Scientist: How does the starting design sit on its target, a thioredoxin domain-containing protein from Neoptera?

Target sequence: MQRLGIQTVRTSRSLLGSRLYTTAPAQEQVVPAAFKVQDHKDFDERVMNSKVPVIVDFFATWCNPCRMLTPRIETVVAEKQGKILLAKVDIDEHTDLALDYHVGSVPVLIAMKDGKVLERIVGLQDTDKLRQFVNKYAE

Starting 72-residue minibinder: PPWFAGMSEEQFRQFGHWLMILYRRAAARPRPNERLLRAIAEILREMARLARGGPEFDRMAREFVREIRARQ

Here is the predicted structure of the unmutated complex.
Amino acid sequence: MQRLGIQTVRTSRSLLGSRLYTTAPAQEQVVPAAFKVQDHKDFDERVMNSKVPVIVDFFATWCNPCRMLTPRIETVVAEKQGKILLAKVDIDEHTDLALDYHVGSVPVLIAMKDGKVLERIVGLQDTDKLRQFVNKYAE
Amino acid sequence: PPWFAGMSEEQFRQFGHWLMILYRRAAARPRPNERLLRAIAEILREMARLARGGPEFDRMAREFVREIRARQ
Repeated sequence: MQRLGIQTVRTSRSLLGSRLYTTAPAQEQVVPAAFKVQDHKDFDERVMNSKVPVIVDFFATWCNPCRMLTPRIETVVAEKQGKILLAKVDIDEHTDLALDYHVGSVPVLIAMKDGKVLERIVGLQDTDKLRQFVNKYAE
Repeated sequence: PPWFAGMSEEQFRQFGHWLMILYRRAAARPRPNERLLRAIAEILREMARLARGGPEFDRMAREFVREIRARQ
């Protein structure tokens, strides 16, 4: 075993001797209802393979309507307490995803389940409309 | 018909400008993603053919398509 895990790794290892980790994060497994997609693997795991429906929010930092829509959809999705998730996709960072889903303007919300597109809505929406949209797919 | 054919004139221009910026950015990388470049170029060629962005934009789109074809 020639792993050079930095043995500096845990000076504390020595003092207590045996148990250096313990109760840490395993006790708190809160999965955020909303997240920003980091790469294709992240999209595959958290959107395509999600156990619950996912709203995909395609946005851009230069998009003023997006700045108004995203907080609204974040609020609505949070109300569902994990029965539906929100994945945020920056179209400038993930152009290939945007084109694959035929997103040529922002904002666009796409409801997805089991790797399939269920519905999309384009443009700024008020919160009541977003609740109707989300309630349709929240289990 | 292409999925972007139904865009308004303003949407068409915004989409085309966005793609042109992204094409130049992607082409300038040390190891360009050729699949992405071809996908963008194909869309831009169709946009130039549809000519839905108004006279100034449509001319610019045709010029851009000509420019990227000459580089290929």

Colleague: The structures and binding effects here are all computed, not measured. From the binder's opening loop, W3 lies against target H102, V103 and G104, and M7 against G104. On its first helix, F15 meets target L99 and G104, L22 meets T95, and W18 covers I91, T95 and L99 while hydrogen bonding to D92. On its second, L36 rests on target D96 and I43 on L99.

Scientist: Does N33S reduce the binder's affinity for the target?

Colleague: Yes, predicted affinity decreases. Neither asparagine nor serine holds a contact with the target, yet the binder docks differently. The mutation may act through the shape of its loop.

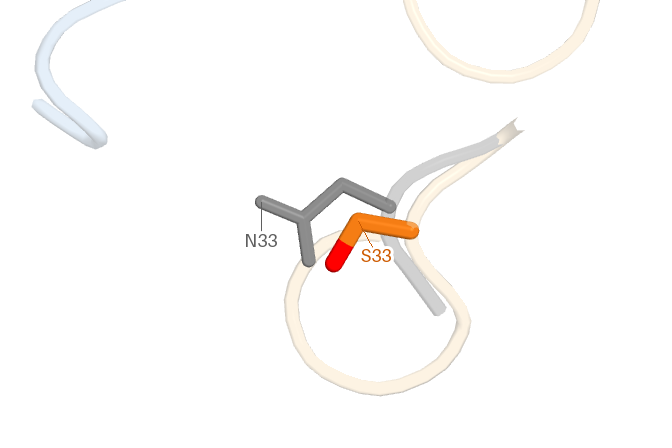
N33S with the old binder overlaid on the new pose; close-ups show old side chains in gray, new ones in orange and nearby target residues, if any, in blue. Only one of the repeated predictions is pictured each time, with dashes for its possible hydrogen bonds; some don't hold up in repeat predictions, and the text doesn't count them.

Scientist: Would A61L bind more weakly than the best design so far, or more strongly?

Colleague: Much more weakly, the predictions suggest, with no reliable docking. A61 is on the binder's third helix, off the interface, so a bulkier leucine might crowd the fold itself.

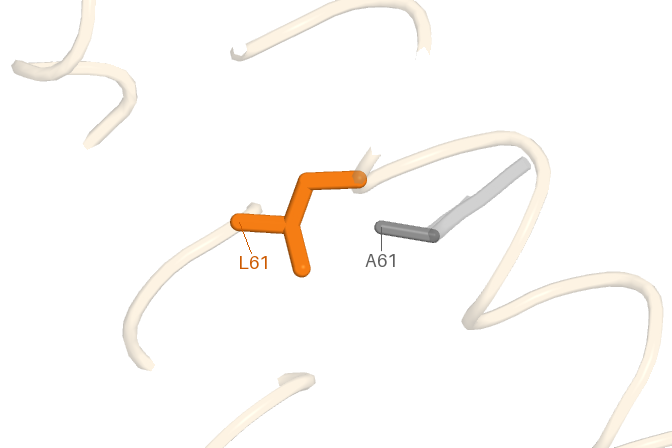
Close-up of A61L.

Scientist: How would you characterise binding with F15K?

Colleague: Severely impaired, as modelled. The ring lay against target L99 and G104, whereas lysine hydrogen bonds to the H102 backbone. The binder shifts: its W18 reaches target V103, G104 and S105, while W3 leaves V103 and G104, and M7 leaves G104. A charged side chain seems a poor cover for this nonpolar patch.

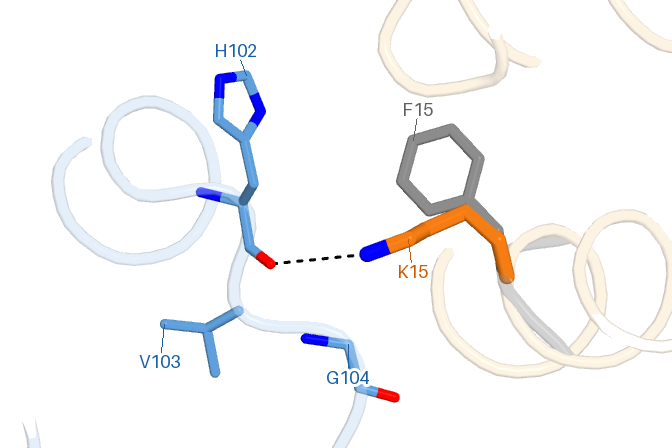
F15K beside target H102, V103 and G104, with the old binder overlaid on the new pose.

Scientist: How would binding shift if the binder took on R45E?

Colleague: It is predicted to weaken sharply, leaving no dependable pose. R45, on the second helix, has no lasting target contact to lose. Reversing its charge might unsettle the binder or repel the target's acidic residues.

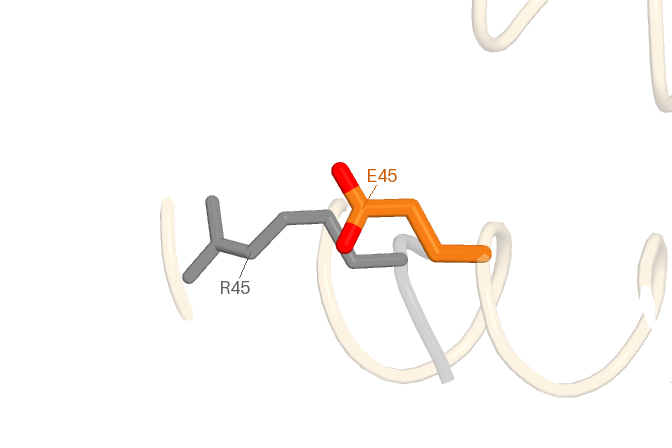
Close-up of R45E.

Scientist: Suppose I introduce R35M. What happens to binding?

Colleague: Predicted binding increases, making this the best design so far. Neither side chain at this second-helix position engages the target consistently, so contacts don't explain the gain.

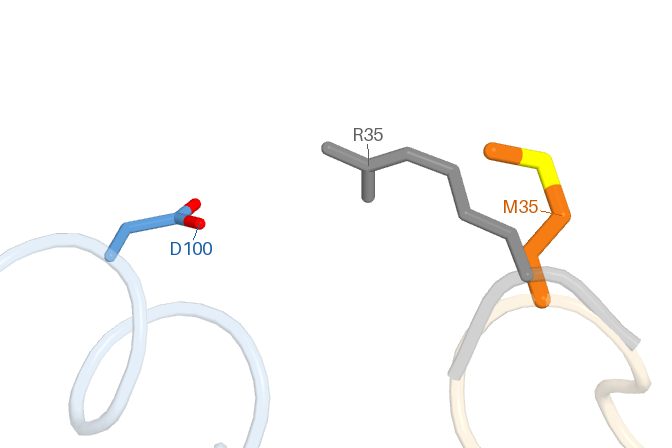
R35M near target D100.

Scientist: Does adding H17K weaken binding?

Colleague: Yes, greatly, according to the prediction. Position 17 is on the binder's first helix, but neither histidine nor lysine keeps in touch with the target, and the cause is unclear.

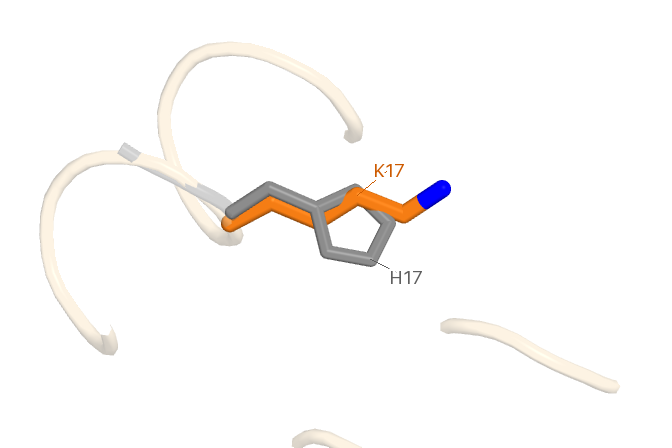
Close-up of H17K.

Scientist: Do F12W, Q14H and M35R together reduce affinity?

Colleague: No, computed affinity seems to increase, and all three carry forward, restoring the original arginine at 35. That position and the two on the first helix show no stable target contact before or after, and no single mutation can take the credit.

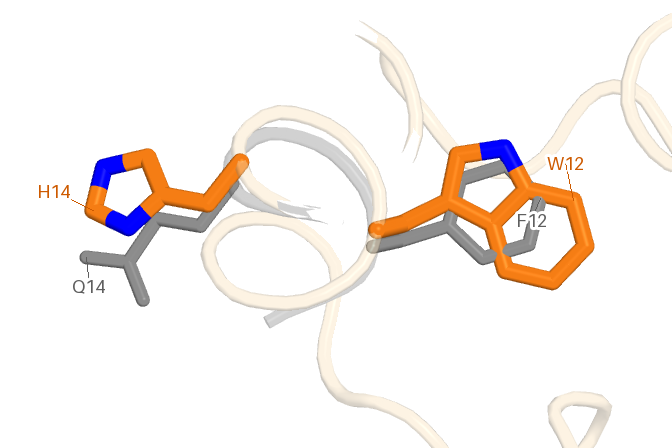
Close-up of Q14H and F12W.

Scientist: Would a design with W18L, L22K and L36N bind more weakly or more strongly?

Colleague: Far more weakly, most likely, as the prediction settles on no pose. Binder W18 covered target I91 and T95 and bonded to D92, L22 touched T95, and L36 touched T95 and D96. Losing that nonpolar cover and the ring's hydrogen bond could explain it, but the mutations' effects can't be separated.

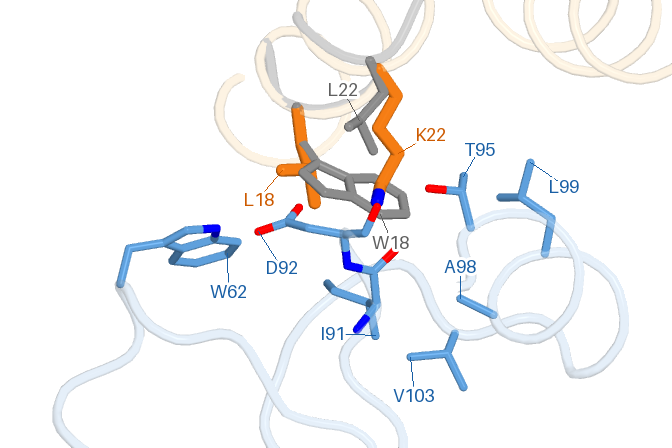
W18L and L22K overlaid on the earlier pose, near target I91, D92, T95 and L99.

Scientist: How would you describe the outcome of L19W?

Colleague: Heavily impaired binding is predicted, with no trustworthy placement. L19, on the first helix, sits against target L99 in the best design so far. Tryptophan is hydrophobic too, but probably too large for that space.

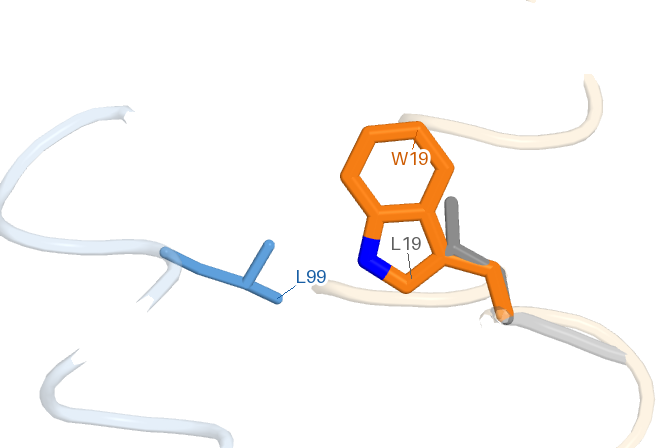
L19W overlaid on the earlier pose, beside target L99.

Scientist: How would binding respond to R25M?

Colleague: It would likely weaken a great deal, and the modelled docking becomes uncertain. R25, on the first helix, only grazes target D92. Its positive charge may still matter near that acidic side chain, and methionine has none.

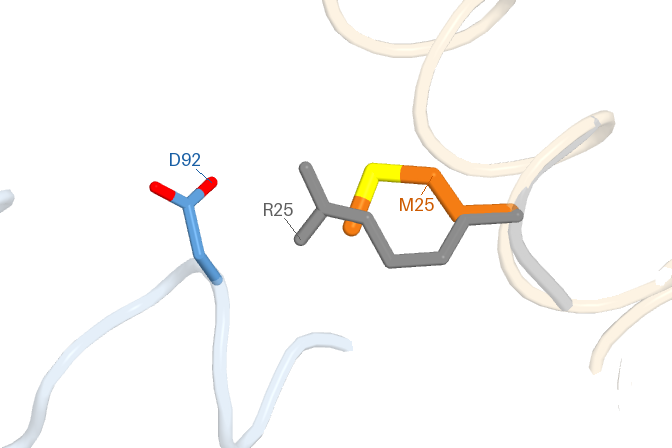
R25M overlaid on the earlier pose, near target D92.

Scientist: What happens if I introduce L22Q?

Colleague: Binding is expected to increase, so this becomes the best design so far. Glutamine keeps leucine's contact with target T95 and adds hydrogen bonds to D92 and T95, plausibly a better match for those polar groups. Elsewhere, binder P2 picks up target H102, while W3 lets go of V103 and G104, and F15 of L99.

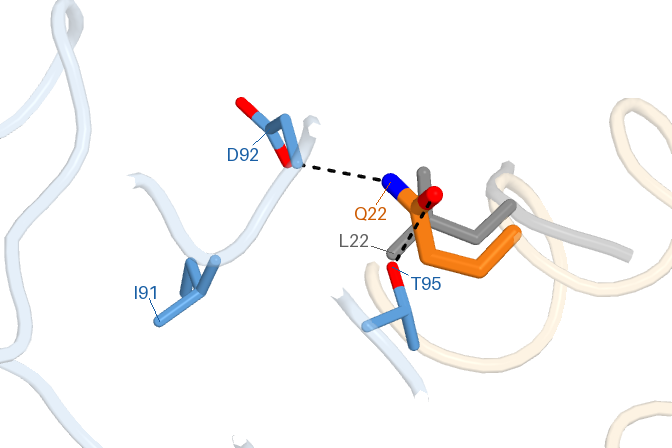
L22Q with target I91, D92 and T95.

Scientist: Does H17K weaken binding in this background?

Colleague: No, predicted binding looks unaffected, and histidine stays. Again, neither residue engages the target. The same mutation was very costly earlier, so its effect appears to depend on the rest of the binder.

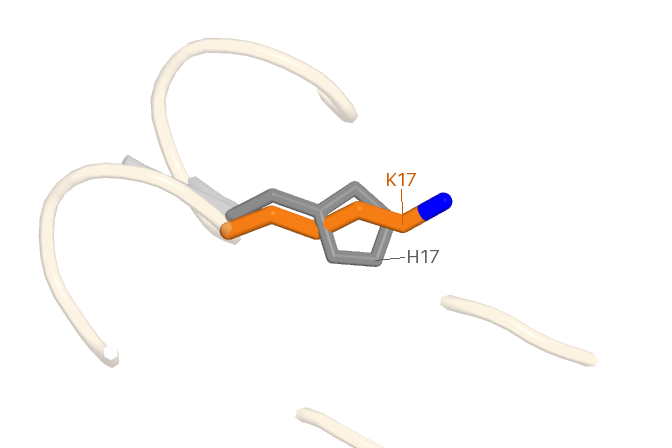
H17K in the design carrying Q22.

Scientist: Does W3Y lower affinity?

Colleague: No, modelled affinity seems steady, and tryptophan is kept. Tyrosine preserves the loop's contact with target H102, also touches L99, and hydrogen bonds to the L99 backbone. Either aromatic ring seems to serve.

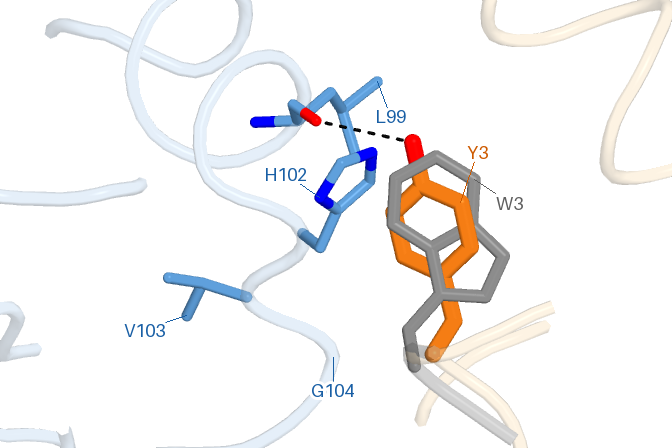
W3Y beside target L99, H102, V103 and G104.

Scientist: Would combining W3Q, F15I and R25N give weaker or stronger binding?

Colleague: Much weaker, by prediction, with no convincing pose. This removes the binder's rings at target H102 and G104, along with its positive charge near D92. Any of those losses could contribute.

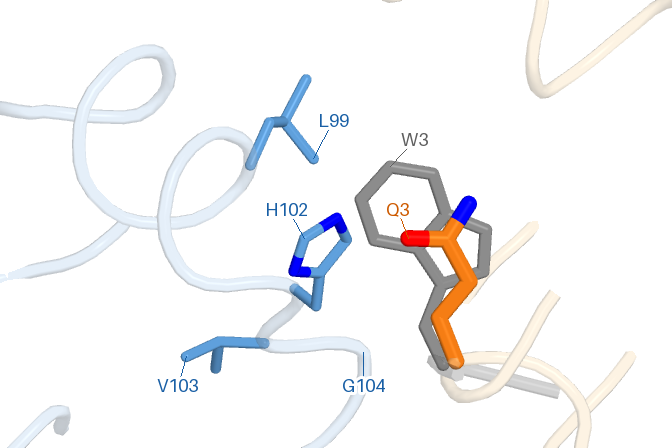
W3Q overlaid on the earlier pose, near target L99, H102, V103 and G104.

Scientist: How would you characterise the effect of L36Y?

Colleague: Impaired binding, as computed. Tyrosine keeps leucine's contacts with target T95 and D96 and adds a hydrogen bond to T95. Binder W3 regains target V103 and G104, and F15 regains L99. However, P2 leaves H102, and a salt bridge that binder R35 has formed with target D100 breaks. The larger ring may cost more than its hydrogen bond repays.

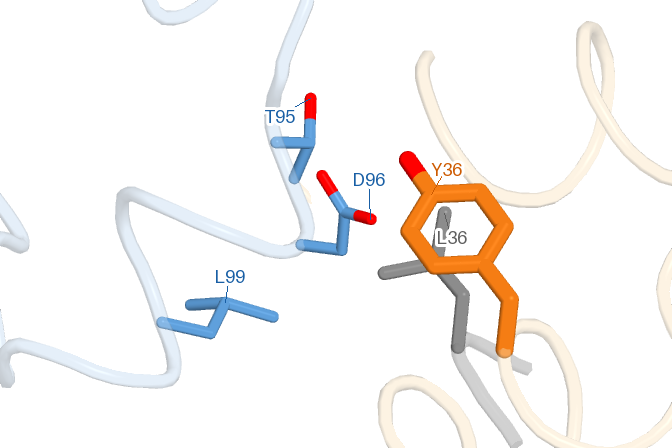
L36Y with target T95, D96 and L99.

Scientist: How would binding shift with R25K?

Colleague: It would probably not shift in the predictions, so arginine remains. Lysine brushes target D92 just as lightly. Set beside the methionine result, this suggests that positive charge is what matters here.

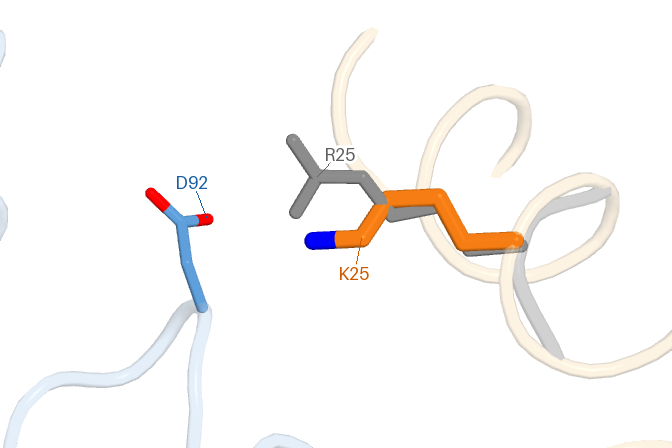
R25K near target D92.

Scientist: Say I introduce H14Q. What happens?

Colleague: Predicted binding stays put, and histidine is retained. In the best design so far, H14 leans on target W62. Glutamine gives that up, while binder F15 recovers target L99, so the W62 contact looks dispensable.

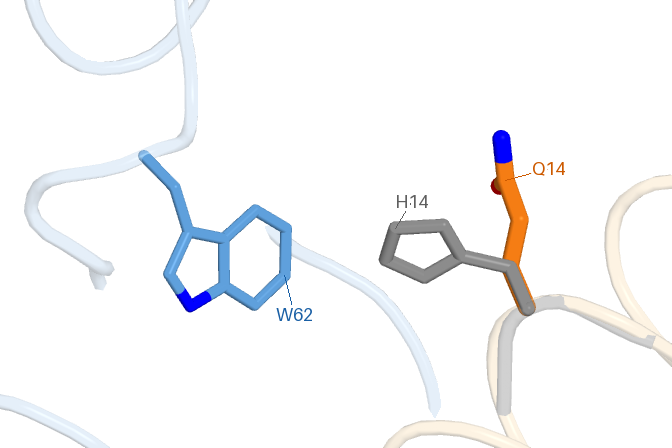
H14Q near target W62.

Scientist: Does A51G weaken binding?

Colleague: No, it is predicted to strengthen it, and the mutation is kept. This binder loop position is off the interface with either residue. W3 regains target V103 and G104, and F15 regains L99, while P2 leaves H102. Glycine's flexibility may help the binder settle, but those changes also came with L36Y, so they can't be the whole explanation.

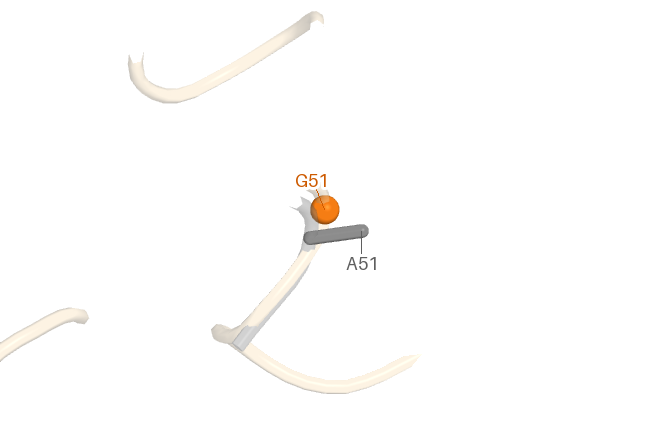
Close-up of A51G.

Scientist: Do W18A, R25Y and I43A together reduce affinity?

Colleague: Yes, predicted affinity falls steeply, and no reliable pose remains. The alanines remove binder W18's hold on target I91, D92 and T95 and I43's contact with L99, while tyrosine removes the charge near D92. All could hurt, in unknown shares.

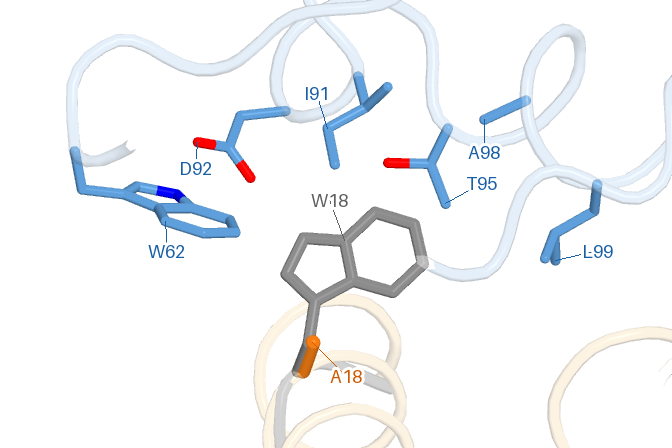
W18A overlaid on the earlier pose, near target I91, D92, T95 and L99.

Scientist: Which design comes out best overall?

Colleague: The one carrying F12W, Q14H, L22Q and A51G. It is predicted to bind far better than the start, with a confidently modelled interface.

Final sequence: PPWFAGMSEEQWRHFGHWLMIQYRRAAARPRPNERLLRAIAEILREMARLGRGGPEFDRMAREFVREIRARQ

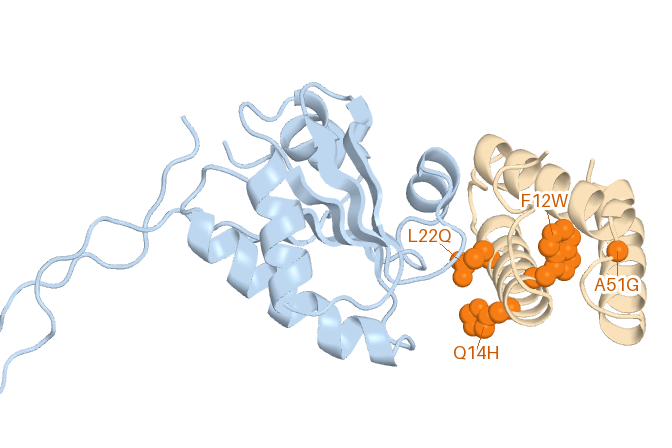
The final complex, with the target in pale blue, the binder in pale orange and side chains that differ from the start as orange spheres.

Scientist: So what does this target want from a binder?

Colleague: The predictions favor nonpolar cover over target L99 and the H102 to G104 loop. On the binder, that means an aromatic ring at 3, F15, and the aliphatic L19 and I43, with M7 alongside. Around target I91, D92, T95 and D96, they favor mixed chemistry: W18 for surface and a hydrogen bond, Q22 for hydrogen bonds, L36 for modest bulk, and arginine or lysine at 25. W18 and I43 are only changed in combinations, so their importance is inferred. Binder R35 pairs with target D100, though methionine did better there in the starting design.

The predictions argue against lysine at binder position 15, large rings at 19 or 36, and losing the charge at 25. Off the interface, they disfavor N33S, R45E and A61L and favor glycine at 51, so even residues that don't touch the target need care.